The target is a DUF3303 domain-containing protein from Actinomycetota, and the sequence here may be one domain of it.

Target sequence: MADSVLLFGWGVPIPGRETKALQVFGEAVEYFARLERDGRIEGMEPMLLEEHGGDLGGFFLIRGDHDGLAGLRGDDEFQRMVARAGLVVSNVGVVAGMTGERLQRLMAMWQEQVAELAEPAAMTAHA

Starting binder, a minibinder of 91 residues: MDADYLVEEFGLSPDEAELFLEMYENAEYLFVVLRRNGKSKESIDRIFDSFFAFMFRMIRRQFDRRRYRRLSRVLREFRRFFDRLIERFAR

Everything that follows, structures and outcomes alike, comes from computation; no one has tested any of these effects at the bench.

## Mutant 1: N26Q

We begin on helix 2 of the binder, with the starting design as the baseline. N26 is a short polar residue resting against L22 on a target helix. The mutation keeps the amide and lengthens the side chain by one carbon.

N26Q vs. the baseline, predicted binding: advantage to the mutant. In the model, Q26 still touches target L22, and it now also reaches target Q23, including a hydrogen bond to that residue's backbone. The likely reason is reach: the longer side chain meets a neighbor that asparagine doesn't. We carry Q26 forward, and this mutant is the new baseline.

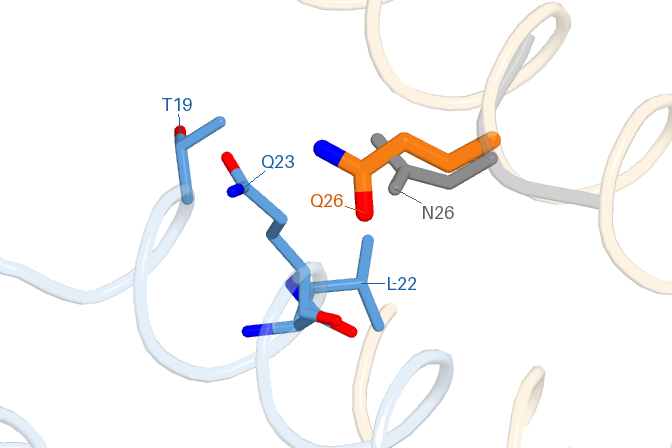
N26Q in close-up, with the old side chain in gray, the new one in orange and target residues T19, L22 and Q23 in blue. Dashes in these pictures mark polar contacts in a single prediction; the description keeps to bonds found in a majority of the models.

## Mutant 2: Q26W

We stay at the same position. Q26 now lies against target L22 and Q23 and hydrogen-bonds to the Q23 backbone. The mutation replaces it with tryptophan, the largest side chain available, trading an amide for a bulky aromatic ring system.

The affinity of the Q26W mutant for the target is estimated to be far lower than that of the baseline. The model no longer settles on a trustworthy placement of the binder, so there are no new contacts worth reading. Perhaps tryptophan is simply too big for a spot that accommodates a mid-sized side chain. The baseline keeps Q26.

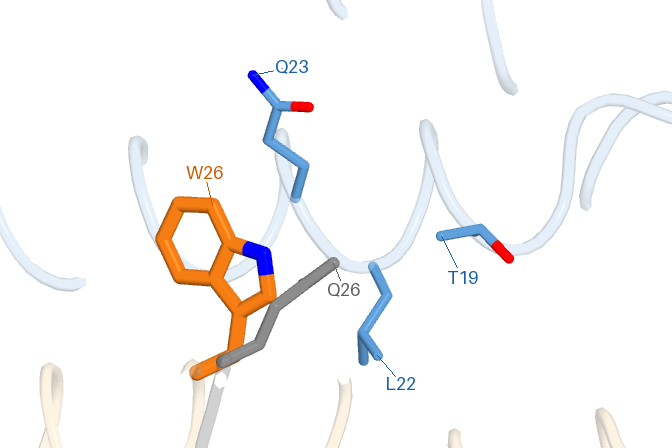
Q26W in close-up, with target residues T19, L22 and Q23.

## Mutant 3: I47A

Now over to helix 3. I47 is a branched, greasy residue that touches V29 on a target helix and P46 on a target strand. The mutation cuts it back to alanine, leaving a single methyl group.

If the binder takes on I47A, its engagement with the target will likely be severely impaired. Here too the predicted complex loses its definition, and we can't say what A47 would touch. The plausible reading is lost hydrophobic bulk: alanine is too small to fill the space isoleucine occupies between V29 and P46. I47 stays in the baseline.

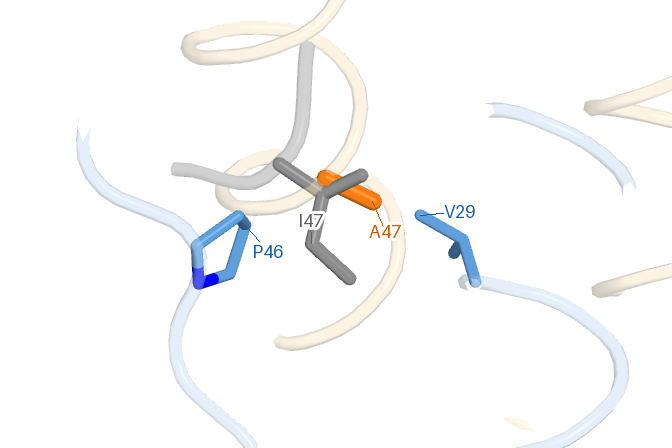
I47A in close-up, with target residues V29 and P46.

## Mutant 4: Y29F

Back on helix 2, Y29 lies against target E30 and shares a hydrogen bond with it. Phenylalanine keeps the aromatic ring and drops only the hydroxyl group, so this mutation asks a narrow question about that one polar contact.

For binding to the target, Y29F is predicted to be harmful. F29 still touches E30, but the hydrogen bond is gone. The binder's Q26, one turn earlier on the helix, also loses its listed contacts with target L22 and the Q23 backbone. The missing hydroxyl may contribute, since phenylalanine can't hydrogen-bond to a glutamate, but the change at Q26 clouds the picture. The baseline keeps Y29.

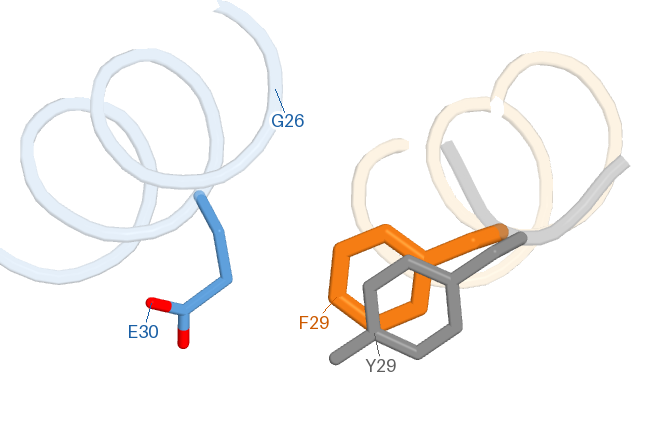
Y29F in close-up, with target residues G26 and E30.

## Mutant 5: M58Q

M58 sits on helix 3 and touches target E18. Glutamine is about the same length, so the mutation mostly swaps a greasy side chain for a polar one.

With M58Q, the binder is expected to bind much less tightly. That is a surprise if we only tally contacts: Q58 still touches E18 and adds a hydrogen bond to target T19. Elsewhere, the binder's F54 gains target F25, while its L34 loses target V29. These contacts don't account for so large a drop. One possibility is that this position needs a hydrophobic side chain, and that the new hydrogen bond doesn't repay its loss. M58 stays.

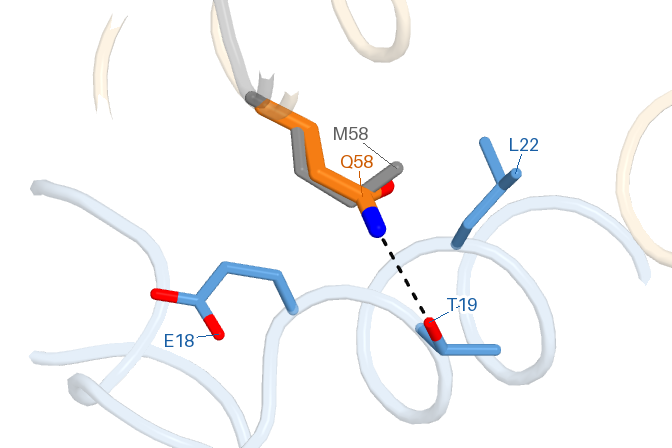
M58Q in close-up, with target residues E18, T19 and L22.

## Mutant 6: A53F

A53, also on helix 3, only just comes within range of L48 on a target strand. The mutation puts a full phenylalanine ring there, which could offer much more hydrophobic surface.

Relative to the baseline, A53F is not predicted to alter the association with the target appreciably. F53 does make a fuller contact with L48, as its size would suggest. At the same time, the binder's L34 loses its contact with target V29. The gain and the loss may offset each other, though the model can't separate them. The baseline keeps A53.

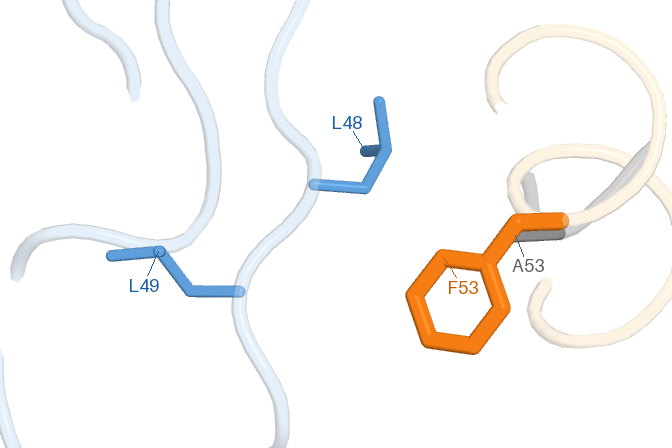
A53F in close-up, with target residues L48 and L49.

## Mutant 7: R61D

R61 on helix 3 forms a salt bridge with E51 in a target loop. Aspartate is shorter and reverses the charge, placing a negative residue where a positive one had been facing a glutamate.

R61D vs. the baseline, predicted binding: roughly a tie. D61 has no lasting contact with the target, and the salt bridge is gone, as expected when like charges replace opposite ones. The binder's L34 also loses target V29. One possible reason for the small effect is that neighboring R60 can pair with the same E51, so R61 may be partly redundant. The baseline keeps R61.

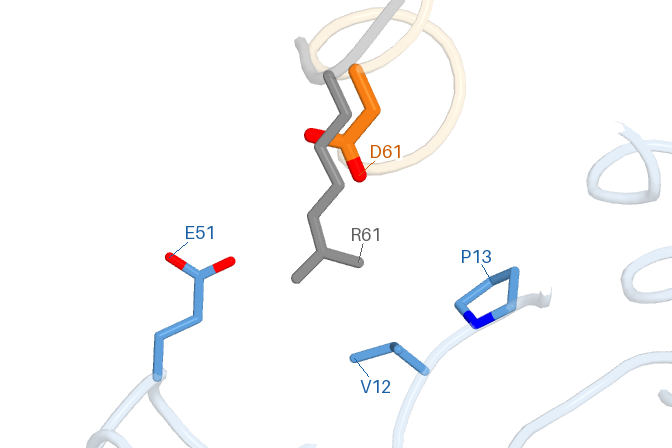
R61D in close-up, with target residues V12, P13 and E51.

## Mutant 8: L19R

L19 lies near the start of helix 2 and just grazes target T19. The mutation exchanges this compact hydrophobic residue for a long, positively charged one.

The affinity of the L19R mutant for the target is estimated to be lower than that of the baseline. R19 finds no steady partner. Around it, the binder's E22 loses target T19 and L34 loses target V29, while Q62 gains a hydrogen bond to target E18. A charged side chain with no partner may be a poor trade for a hydrophobic one here, and the lost E22 contact may add to the cost. L19 stays.

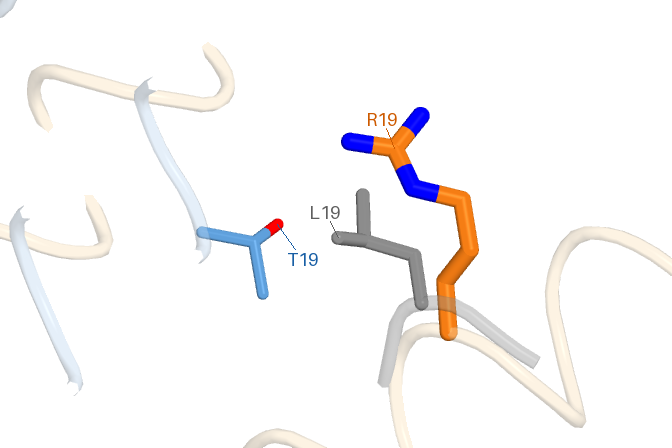
L19R in close-up, with target residue T19.

## Mutant 9: M23F

M23 on helix 2 rests against target L22, a greasy residue meeting a greasy residue. Phenylalanine preserves that character but replaces a flexible chain with a flat, rigid ring.

If the binder takes on M23F, its engagement with the target will likely be preserved, at about the baseline level. F23 touches L22 just as M23 did. The simplest inference is that either hydrophobic side chain can cover this leucine. With no clear gain, the baseline keeps M23.

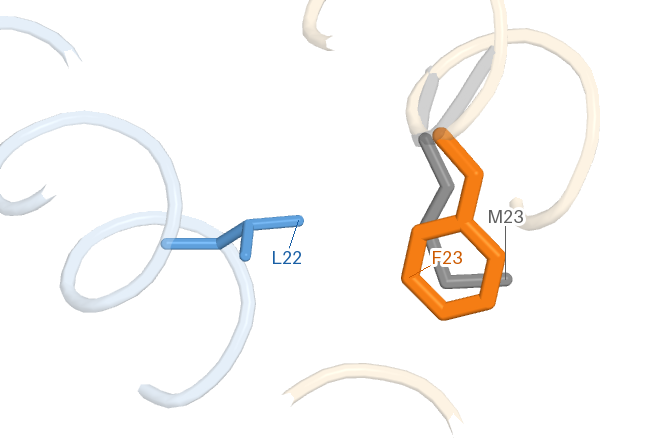
M23F in close-up, with target residue L22.

## Mutant 10: Q26H

We return to position 26, where Q26 touches target L22 and Q23 and hydrogen-bonds to the Q23 backbone. Histidine is also polar and mid-sized, but it carries a small aromatic ring in place of the amide.

For binding to the target, Q26H is predicted to be largely inconsequential. H26 keeps its contact with both L22 and Q23, though the hydrogen bond disappears. So the contact with Q23, which the original N26 lacked, may matter more than the hydrogen bond itself. Histidine's moderate size also fits that reading, in contrast to tryptophan's. Q26 remains in the baseline.

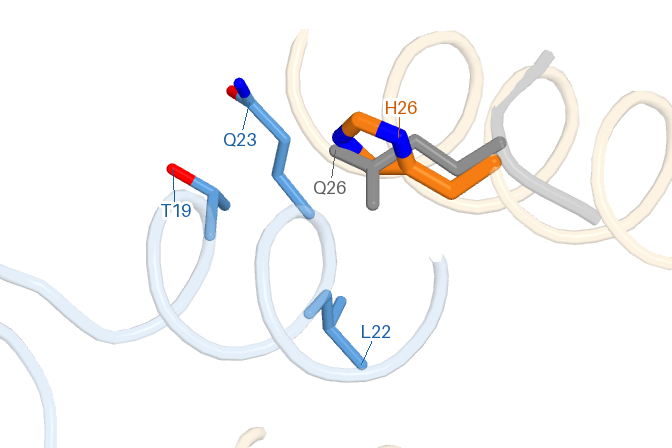
Q26H in close-up, with target residues T19, L22 and Q23.

## Mutant 11: S72A

S72 is on helix 4 and has no steady contact with the target. The mutation removes a hydroxyl group and leaves a side chain of nearly the same size.

With S72A, the binder is expected to bind about as tightly as the baseline. A72 doesn't touch the target either. The binder's L34 loses its contact with target V29, but no visible link runs from position 72 to that change. A small substitution away from the interface would be expected to have little direct effect. S72 stays.

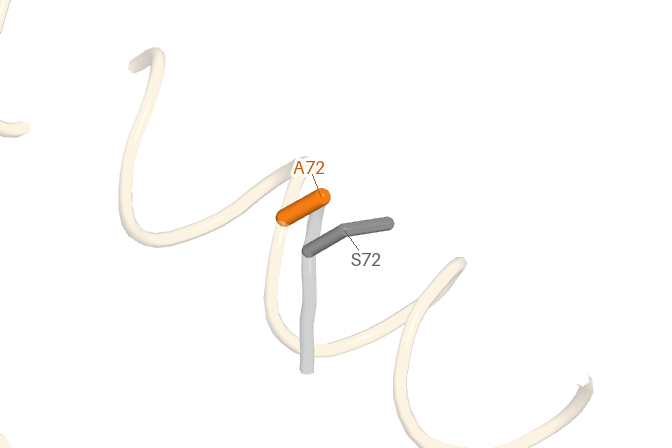
S72A in close-up, with no target residue near enough to be drawn.

## Mutant 12: M55R

M55 on helix 3 touches target L22. Arginine is longer and positively charged, so the mutation puts a charge where the baseline has a hydrophobic contact.

Relative to the baseline, M55R is not predicted to alter the association with the target appreciably. But there is a catch: the binder is modelled in a different pose, and R55 makes no steady contact with the target there. We therefore can't conclude that arginine replaces methionine in the original interface. The contacts leave the tie unexplained, and the baseline keeps M55.

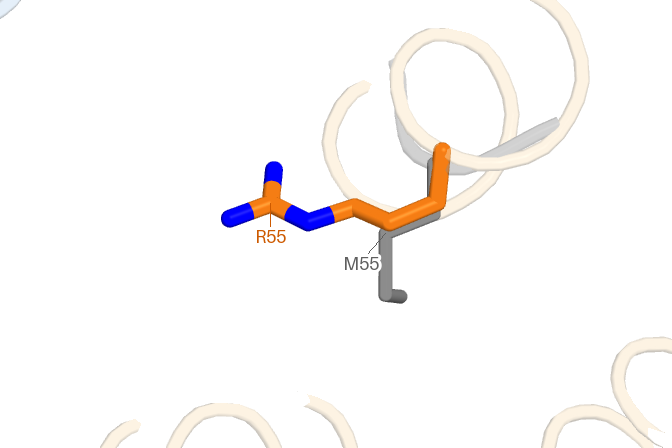
M55R in close-up, with the old binder laid onto the new pose and no target residue near enough to be drawn.

## Mutant 13: S50V

S50 sits on helix 3, against P46 on a target strand, and hydrogen-bonds to that residue's backbone. Valine is a little larger and wholly hydrophobic, so it can't make that side-chain hydrogen bond.

S50V vs. the baseline, predicted binding: advantage to the mutant. V50 keeps its contact with P46 and adds one with F25 on a target helix, while the hydrogen bond is lost. A likely reason is that hydrophobic surface suits this spot, with a proline and a phenylalanine to cover. We carry V50 forward alongside Q26, and that pair defines the new baseline.

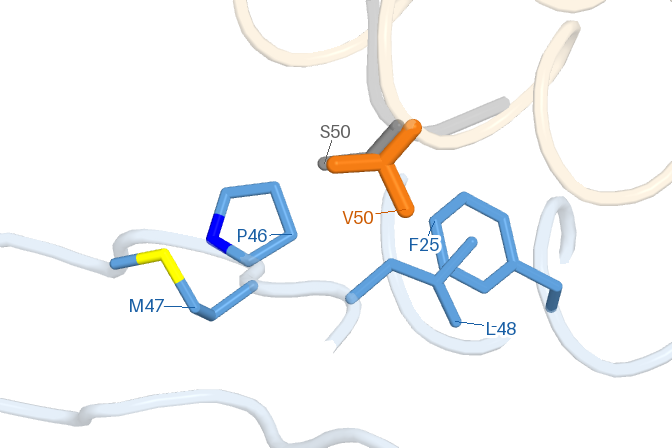
S50V in close-up, with target residues F25, P46, M47 and L48.

## Mutant 14: R46Q

Next comes R46 on helix 3, which lies against E45 on a target strand and forms a salt bridge with it. Glutamine stays polar but is shorter and has no charge.

The affinity of the R46Q mutant for the target is estimated to be close to that of the baseline. Q46 makes no steady contact, so both the salt bridge and the packing against E45 are gone. Perhaps this charge pair adds little overall, as can happen when charged groups give up water to meet. The baseline keeps R46.

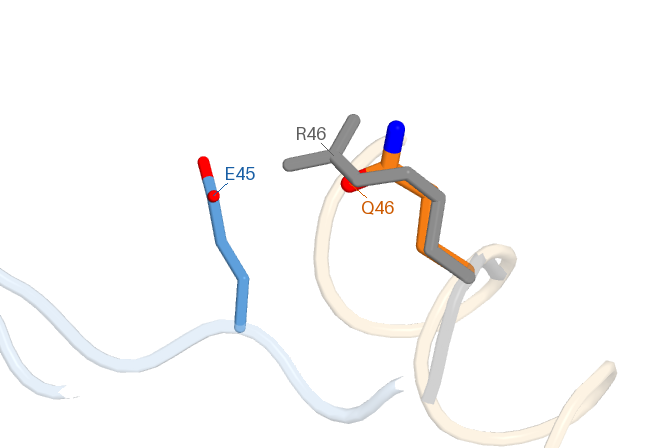
R46Q in close-up, with target residue E45.

## Mutant 15: K39H

K39 is in a loop of the binder. It touches target A33 and forms a salt bridge with target E36. Histidine is shorter and, at neutral pH, mostly uncharged.

If the binder takes on K39H, its engagement with the target will likely be impaired. H39 has only marginal contact with A33, E36 and M44, and the salt bridge is lost. The binder's nearby N37 also loses target R34. The weaker result may reflect the loss of lysine's length and dependable positive charge opposite a glutamate. K39 stays.

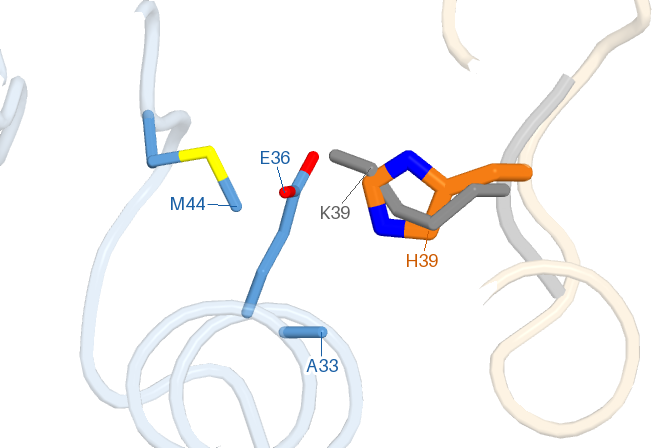
K39H in close-up, with target residues A33, E36 and M44.

## Mutant 16: F54M

In the current baseline, F54 on helix 3 touches five target residues: W10, P13, L22, F25 and L48. Methionine is also hydrophobic, but it is slimmer and more flexible than phenylalanine.

For binding to the target, F54M is predicted to be beneficial. M54 keeps L22, F25 and L48 but gives up W10 and P13. The list of contacts gets shorter, so it doesn't explain the improvement. Methionine's flexibility may let it fit better against the three residues it keeps, but that is only a guess. We carry M54 forward, so the new baseline has Q26, V50 and M54.

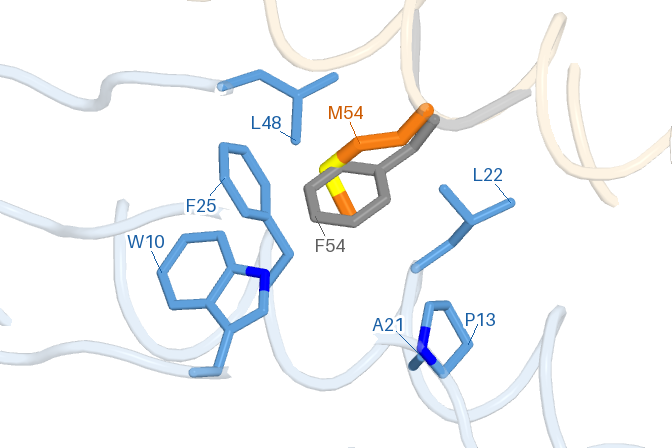
F54M in close-up, with target residues W10, P13, A21, L22, F25 and L48.

## Mutant 17: A17G

A17 is on helix 2 and makes no steady contact with the target. The mutation removes its methyl group, leaving glycine, a residue that generally makes helices more flexible.

With A17G, the binder is expected to bind about as tightly as the baseline. G17 has no steady target contact either, so nothing changes directly at the interface. That fits a position away from the main contacts, although this result says little about the stability of the binder alone. A17 stays.

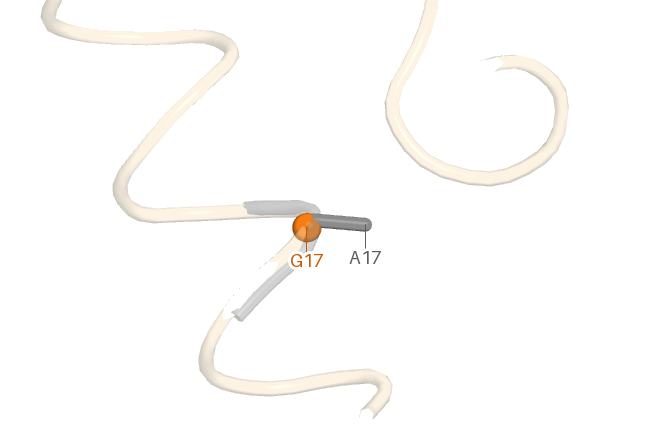
A17G in close-up, with no target residue near enough to be drawn.

## Mutant 18: Y29F

We have met this mutation before, but the baseline around it now has V50 and M54. Y29 again touches target E30 and hydrogen-bonds to it, and phenylalanine again removes only the hydroxyl.

Relative to the baseline, Y29F is not predicted to alter the association with the target appreciably. This time F29 has no steady contact with E30 at all, yet the earlier penalty doesn't return. The hydroxyl's value may depend on the surrounding interface, but the contacts don't show how. The baseline keeps Y29.

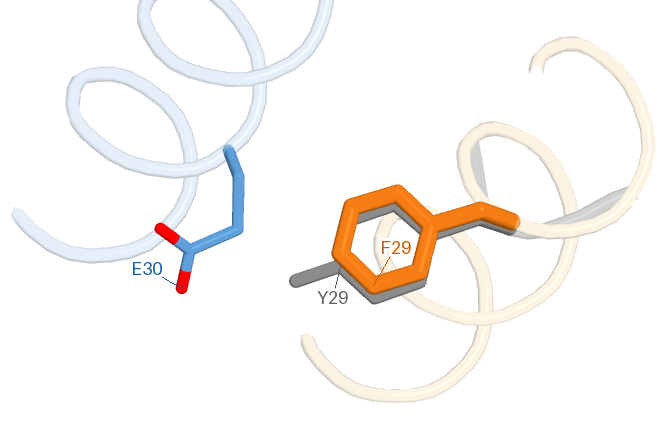
Y29F in close-up, with target residue E30.

## Where we end up

The overall best design is the mutant first reached with F54M. It differs from the starting binder by three mutations, N26Q, S50V and F54M, and is predicted to bind far better than that start.

Final binder: MDADYLVEEFGLSPDEAELFLEMYEQAEYLFVVLRRNGKSKESIDRIFDVFFAMMFRMIRRQFDRRRYRRLSRVLREFRRFFDRLIERFAR

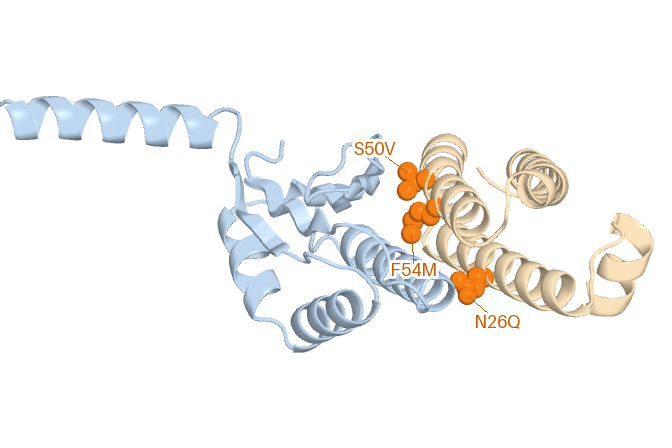
The whole final complex, with the target in pale blue, the binder in pale orange and the side chains changed from the start, at positions 26, 50 and 54, as orange spheres.

## What this target wants from a binder

The predictions favor a hydrophobic center on binder helices 2 and 3, covering target L22, F25, V29, P46 and L48. At position 47, isoleucine is strongly preferred to alanine, so keep the bulk. At 50, valine is preferred to serine, even at the cost of a hydrogen bond. At 54, methionine is preferred to phenylalanine, so more bulk isn't automatically better. At 58, methionine is strongly preferred to glutamine. Position 23 is more relaxed and accepts methionine or phenylalanine against target L22.

Position 26 favors a mid-sized polar side chain that reaches target Q23. Glutamine improves on asparagine, histidine does about as well as glutamine, and tryptophan is predicted to be very damaging.

Charge needs a case-by-case view. Lysine at 39, opposite target E36, is favored over histidine. The salt bridges from R46 to target E45 and from R61 to target E51 look dispensable, at least one at a time. Arginine in place of L19 is disfavored. R57 and R60 also contact the target in the final model, but no mutation tests them.

Some lessons remain open. Losing the tyrosine hydroxyl at 29 is costly in one baseline and nearly neutral in a later one, so tyrosine is the cautious choice. Arginine at 55 ties only in a different pose, which tells us little about the original site. Positions 17, 53 and 72 tolerate the single changes tried.

So, for a next design, the predictions favor keeping the greasy center well filled, placing a mid-sized polar residue at 26 and a lysine at 39. They advise against trimming 47, making 58 polar or forcing a very large ring into 26.